Mutating a minibinder against an Immunity 22 family protein

The starting design is a helical minibinder of 77 residues: RERRERRRLYIAFQRLYFELRRYQSQVERGIVAPHPREDEVEALLREFRSNPDLSFEERAAIFERAREIFDEILAAQ

It sits on an Immunity 22 family protein from Gammaproteobacteria: MSDNKVHLWIGSNFLSEEDYMSYFELDYSTEGDIDDPNYKVRGFCRDLGIKWYDEDFIGIIPREENEVSLDILLEEAAIDEDEIKTVKAKCKSLGIKKANAMVWYADAELNIKPDSAISYNGLKYIGLFEGD

Here is the predicted structure of the unmutated complex.
């Protein structure tokens, strides 16, 4: 009954646009063969403890130039409006008052257990929420 | 509504970005030939992400231009 769920990451990252985006790239050098011994698990997948994610389900929202209020960032989140208050409370509990970066992943079937205590390219995992 | 249209645009843009990166990986590995207009696509994608003064319509136009050029690059293969 929760097929429309969205994972959410929020935080700050001021790397160059190339370096920021490269974190999310899969290793294309083995032509999609994730079982090839030369296939490298890197970046986002490495931090999640998985080999692969579906690029069609990720939302890597363009970063703001500076940290902004959560209200500004959350306008672009693919989560139900009724979840916004919960997301803001979770961000506060994680020490996030303002941020410039947000990523969401809209595939509840992805078997991941993100750790809210670690950094995902400067972002923290906020939770799994109802999608809009 | 405008929010959903912005989201669709951002998703389409990032998909184009990943398509370009896959193509460039193939160029680096010698599987396909480089194309002189790759730099133009990269510049448009960078402008889309990095220019804070763009309206939605301006972002959409940048995306459509980048998509058109990249499709020409692929067709030239």
């Amino acid at each position: 009954m929760s097929d429309n769920k969205v994972h959410l990451w929020i935080g700050s990252n001021f790397l160059s646009e190339e370096d920021y985006m490269s974190y999310f790239e899969l290793d294309y050098s083995t032509e999609g063969d994730i079982d090839d011994p030369n296939y490298k698990v890197r970046g986002f997948c490495r931090d999640l403890g998985i080999k692969w994610y579906d690029e069609d389900f990720i939302g890597i929202i363009p970063r703001e130039e500076n940290e902004v209020s959560l209200d500004i960032l959350l306008e672009e989140a693919a989560i139900d409006e009724d979840e916004i208050k919960t997301v803001k409370a979770k961000c506060k509990s994680l020490g996030i008052k303002k941020a410039n970066a947000m990523v969401w992943y809209a595939d509840a079937e992805l078997n991941i257990k993100p750790d809210s205590a670690i950094s995902y390219n400067g972002l923290k995992y906020i939770g799994l929420f109802e999608g809009d | 509504r405008e929010r959903r249209e912005r989201r669709r645009l951002y998703i389409a843009f990032q998909r184009l970005y990943f398509e370009l990166r896959r193509y460039q990986s193939q160029v680096e590995r010698g599987i396909v030939a480089p194309h002189p207009r790759e730099d133009e696509v990269e510049a448009l994608l960078r402008e889309f992400r990095s220019n804070p003064d763009l309206s939605f319509e301006e972002r959409a136009a940048i995306f459509e231009r980048a998509r058109e050029i990249f499709d020409e690059i692929l067709a030239a293969q």

All structures and outcomes here are computed predictions, not experimental measurements.

Helix 1 lies across a largely acidic surface. At one end, binder R3 and R7 pair with target D132, and R6 with target E76. In the middle, binder Y10, I11, Y17 and F18 cover nonpolar parts of the target, including P62, W104, M21 and I60, while Q14 hydrogen-bonds to the backbone of the target strand at I58 and I60. Binder R15, R21, R22 and R29 pair with target D56, E25, E55 and E31, respectively. Helix 2 contributes R49, against target E17 and M21. Each mutant is built on the best design so far, the template.

1. With Q14→Y, the binder is predicted to grip the target worse. The tyrosine rests against target M21, I58 and I60 but gives up the glutamine's hydrogen bonds to the strand backbone. The added packing apparently does not pay for leaving those polar groups without their partner.

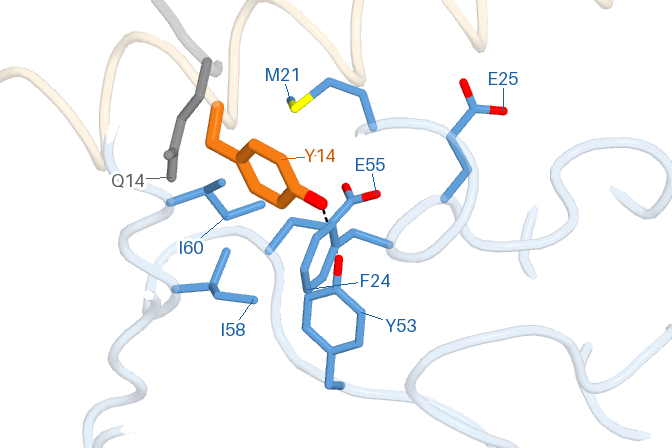
Q14→Y near target M21, I58 and I60, with the old side chain gray, the new one orange and target residues blue. Only one of the repeated predictions is pictured each time, with dashes for its possible hydrogen bonds; the description keeps to bonds found in a majority of the models.

2. Under Y17→A, the interface is expected to weaken. The tyrosine covers target M21 and hydrogen-bonds to target E25, and alanine is too short for either. Binder Q14 also loses its hold on target I58, so the effect may spread beyond the missing ring.

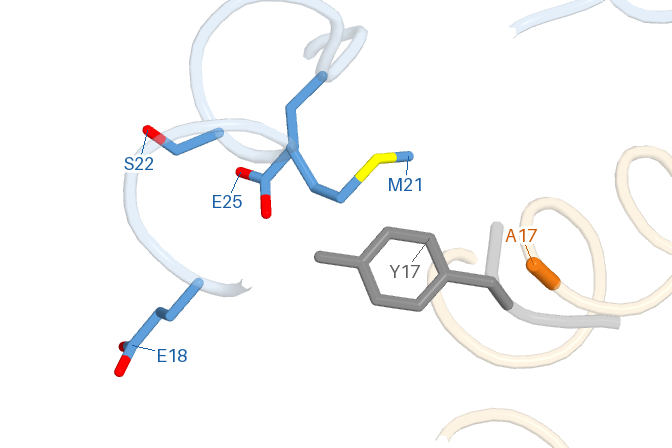
Y17→A beside target M21 and E25.

3. Y10→L + Q14→Y + S25→H is a large predicted loss for binding. L10 only grazes the target, where Y10 lies against target P62 and E76. Y14 keeps the backbone bond to target I60 but not to I58. H25 reaches target Y28, while nearby binder R29 lets go of target S29 and E31. Any of these could contribute.

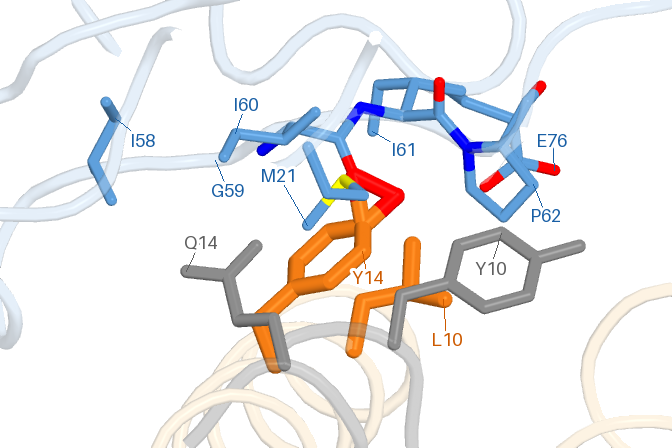
Q14→Y and Y10→L with target I58, I60, P62 and E76.

4. With R6→I + F18→M + R46→Y, the modelled grip is far worse. The mutations remove a salt bridge to target E76 and an aromatic ring seated among target F24, E25, E55 and I60. The mutant cannot be placed reliably on the target, so its new contacts are unknown.

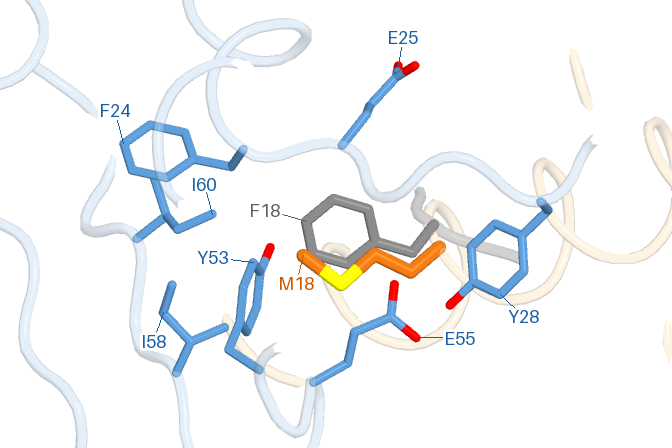
F18→M with target F24, E25, E55 and I60.

5. Under R15→N, the interface is predicted to become stronger. The local contacts do not explain it, since a salt bridge to target D56 gives way to a glancing touch. Further along, binder R21 gains packing against target Y28 and Q26 a hydrogen bond to target E31, which may compensate. This mutant becomes the template.

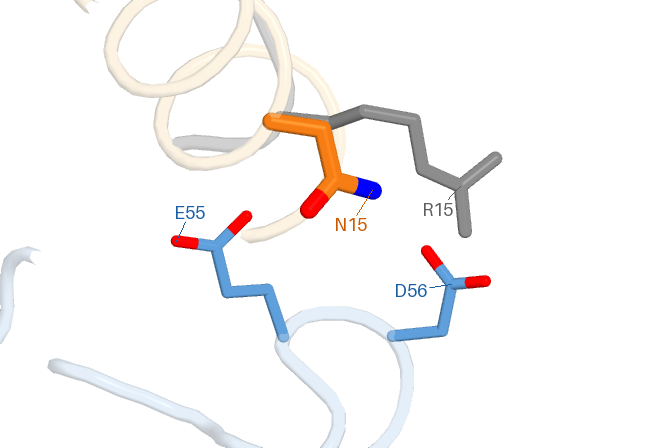
R15→N next to target E55 and D56.

6. Q14→Y, now alongside N15, is computed to be a large loss for binding. The ring contacts target M21 and I60, and the hydrogen bonds to the strand again disappear. With no other contacts changing, the likely lesson is that this backbone suits an amide, which can both donate and accept.

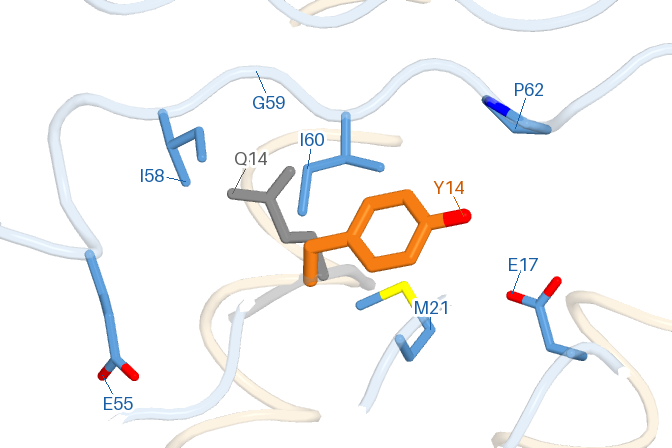
Q14→Y among target M21, I58, G59 and I60.

7. With Y10→L + N15→R + R49→L, the binder is expected to grip about the same. L10 spreads over target I60, I61 and P62, and R15 recovers target D56. L49 keeps the arginine's packing but not its salt bridge to target E17 or its backbone bond to target I60. Gains and losses may cancel, and the template stays.

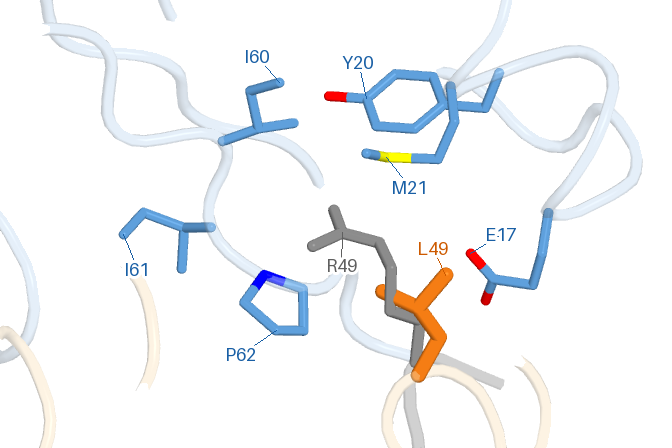
R49→L facing target E17, M21 and I60.

8. Under I11→Y + Q14→E, the modelled interface becomes weaker. Y11 makes fuller contact than the isoleucine, including a hydrogen bond to target W104. E14 holds the backbone of target I60 but loses I58, plausibly because a carboxylate cannot donate a hydrogen bond. Its charge may also suit this acidic surface poorly, though the two mutations are not separated.

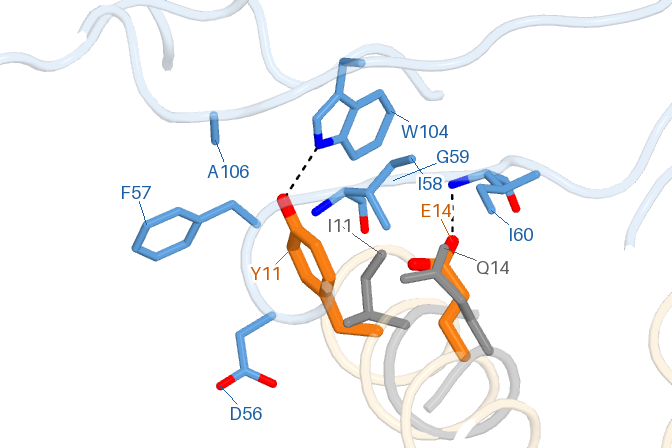
Q14→E and I11→Y near target I58, I60 and W104.

9. Y17→W + I31→V + R49→I is a predicted loss for binding. W17 retains target M21 and the hydrogen bond to target E25, and binder loop position 31 remains peripheral. I49 lies against target E17 and P62 without the arginine's polar bonds, and binder R7 and R29 each lose a backbone bond. No single cause stands out.

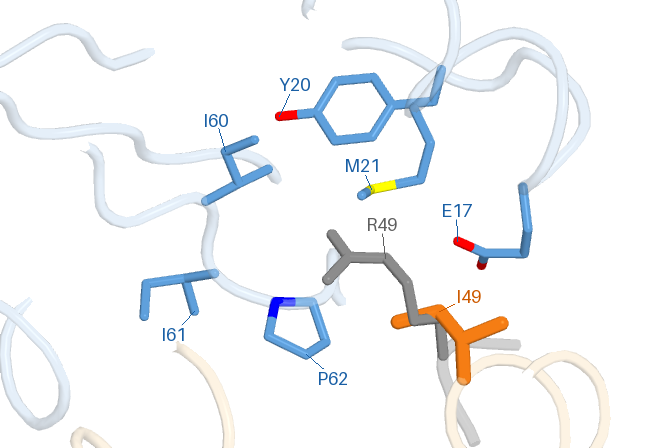
R49→I with target E17, M21 and P62.

10. With Y10→K + R49→L, the computed grip is far worse. K10 still touches target P62 and adds a salt bridge to target E76, while L49 drops the one to target E17. Because L49 is tolerated in mutant 7, suspicion falls on the lysine, whose charge may be costly beside a nonpolar patch.

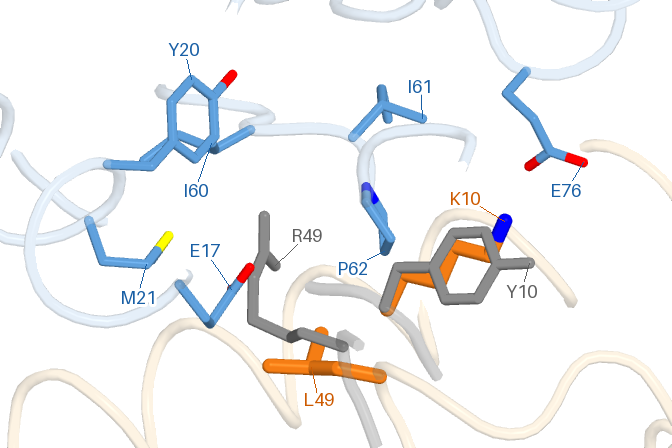
R49→L and Y10→K around target E17, P62 and E76.

11. Under E42→R + R46→L + R49→L, the interface is expected to strengthen. Binder positions 42 and 46, previously without lasting contacts, now both engage target E18, R42 through a salt bridge and L46 through packing. L49 sits against target E17 and P62. Broader contact from helix 2 seems to outweigh the lost polar bonds of R49, and all three mutations enter the template.

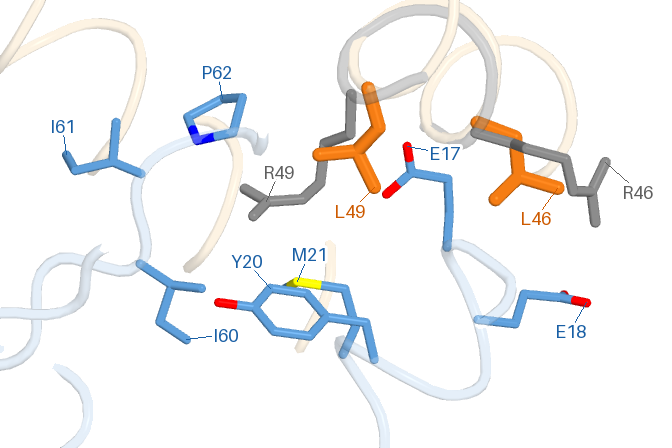
R49→L and R46→L beside target E17, E18 and P62.

12. S50→G is binding-neutral in the prediction. Serine and glycine both merely brush target E17, so the hydroxyl appears to contribute little. Binder L49 picks up target M21 without evident benefit, and the mutation is not kept.

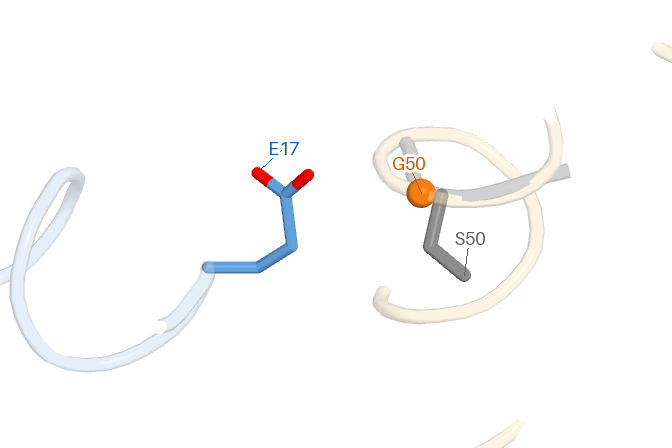
S50→G next to target E17.

13. With R6→A + F18→M, the binder is predicted to grip far worse. Alanine forfeits the salt bridge to target E76. Methionine still meets target F24, E25 and E55 but no longer M21 or I60, suggesting that it fills the site less well than a flat ring. As in mutant 4, both positions change together, so the cost cannot be divided.

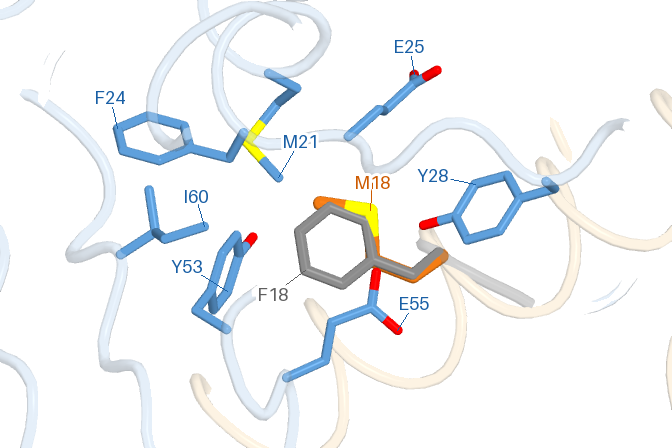
F18→M among target M21, F24, E55 and I60.

14. Under Y10→L + N15→R, the computed interface becomes stronger. Leucine keeps target P62 and shifts from target I61 to I60, while R15 restores the salt bridge to target D56. Binder L49 also gains target M21. Since asparagine is favored over arginine in mutant 5, the leucine may be responsible, but the background has changed and neither is tested alone here. Both are carried forward.

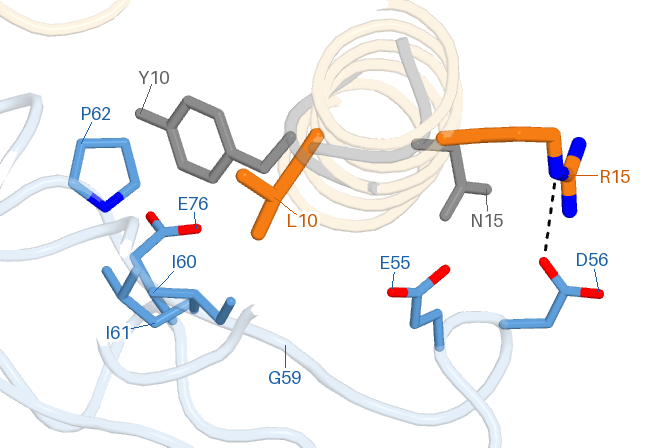
Y10→L and N15→R with target D56, I60 and P62.

15. R3→K + Q14→Y + S25→H is modelled as a large loss for binding. K3 preserves the salt bridge to target D132, and H25 leans on target Y28. Y14 again lacks the backbone bond to target I58, and binder L49 slips off target E17 and P62. The earlier single mutants make Y14 the leading suspect.

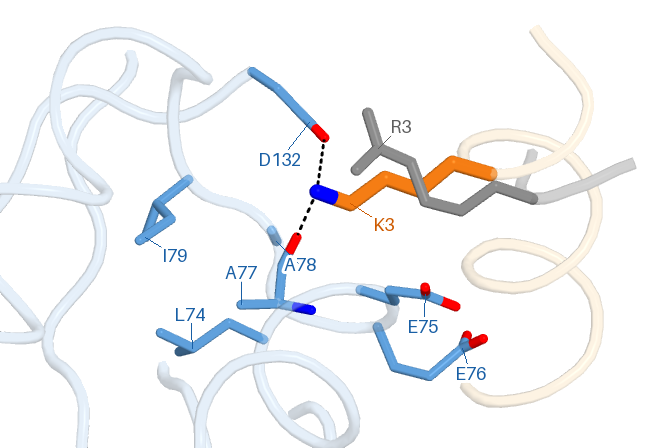
R3→K near target E76, A77 and D132.

16. With L10→Y + L49→F, the expected grip is far worse. Position 10 moves from target I60 back to I61, and F49 keeps target E17 and M21 but loses P62. Both leucines touch that proline in the template, so two rings may fit poorly around it, although the contact changes are modest for so large a drop.

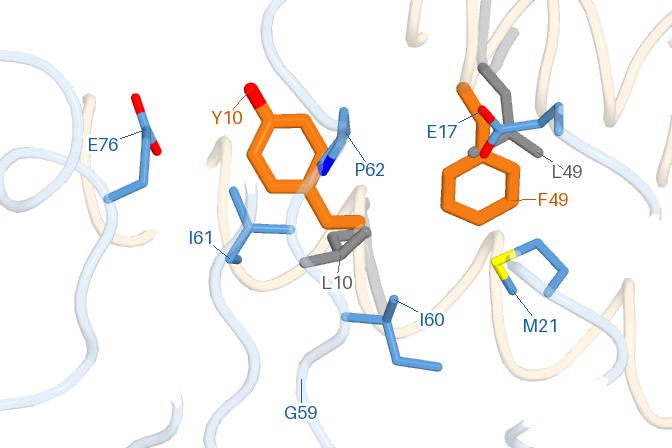
L49→F and L10→Y around target M21, I60 and P62.

17. Under L10→F + R21→Q, the interface is predicted to become much weaker. F10 leaves target I60 and lies against target P62 and E76. Q21 still touches target E25 but has no charge to pair with it, and loses target Y28. Either change could account for the decline.

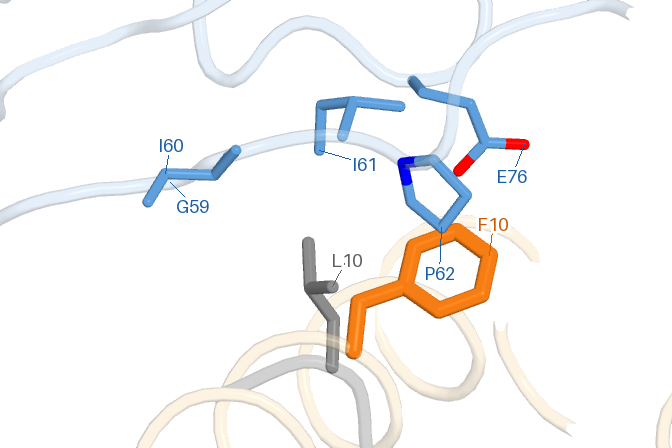
L10→F beside target I60, P62 and E76.

18. Q26→D + S50→P is a large computed loss for binding. D26 abandons the glutamine's hydrogen bond to target E31 and may be repelled by that acid. P50 stays against target E17, but proline can distort a helix, and neighboring binder L49 loses its own contact there. Binder F18 also parts from target I60. The template is unchanged.

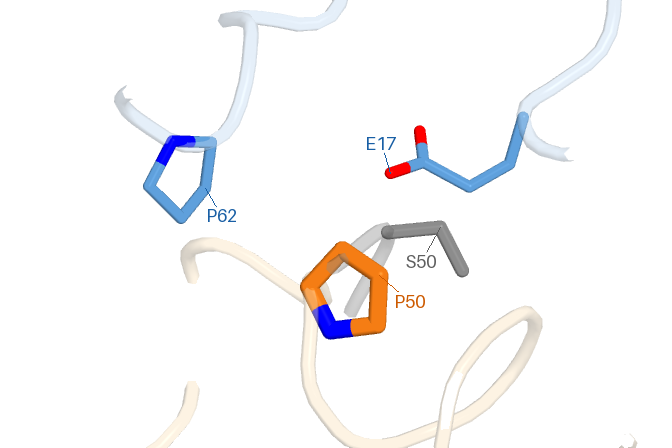
S50→P near target E17 and P62, with the old binder superposed on the new pose.

The best design is mutant 14, predicted to bind far better than the start, with a confidently modelled interface. Position 15 has returned to arginine, so the net change is Y10→L + E42→R + R46→L + R49→L.

Its sequence is: RERRERRRLLIAFQRLYFELRRYQSQVERGIVAPHPREDEVRALLLEFLSNPDLSFEERAAIFERAREIFDEILAAQ

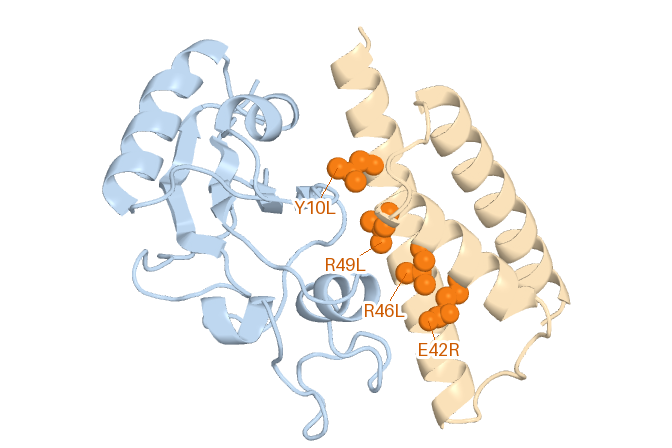
The final complex, with the target pale blue, the binder pale orange and side chains that differ from the start as orange spheres.

Against this target, the predictions favor a closely fitted center surrounded by positive charge. The clearest evidence is for glutamine at binder position 14, bonded to the backbone of target I58 and I60, and for a large side chain such as tyrosine at 17, over target M21. Combined mutants support phenylalanine at 18, leucines at 10 and 49 around target P62, and R42 with L46 against target E18. Arginines at 3, 6, 7, 15, 21, 22 and 29 match the target's acids, though not all are tested, and position 15 shows that a salt bridge need not help.

The predictions disfavor tyrosine at 14 and alanine at 17. With less certainty, because other mutations accompany them, they also argue against acids at 14 or 26, lysine or phenylalanine at 10, rings at both 10 and 49, methionine at 18, proline at 50, and removing the charge at 6 or 21.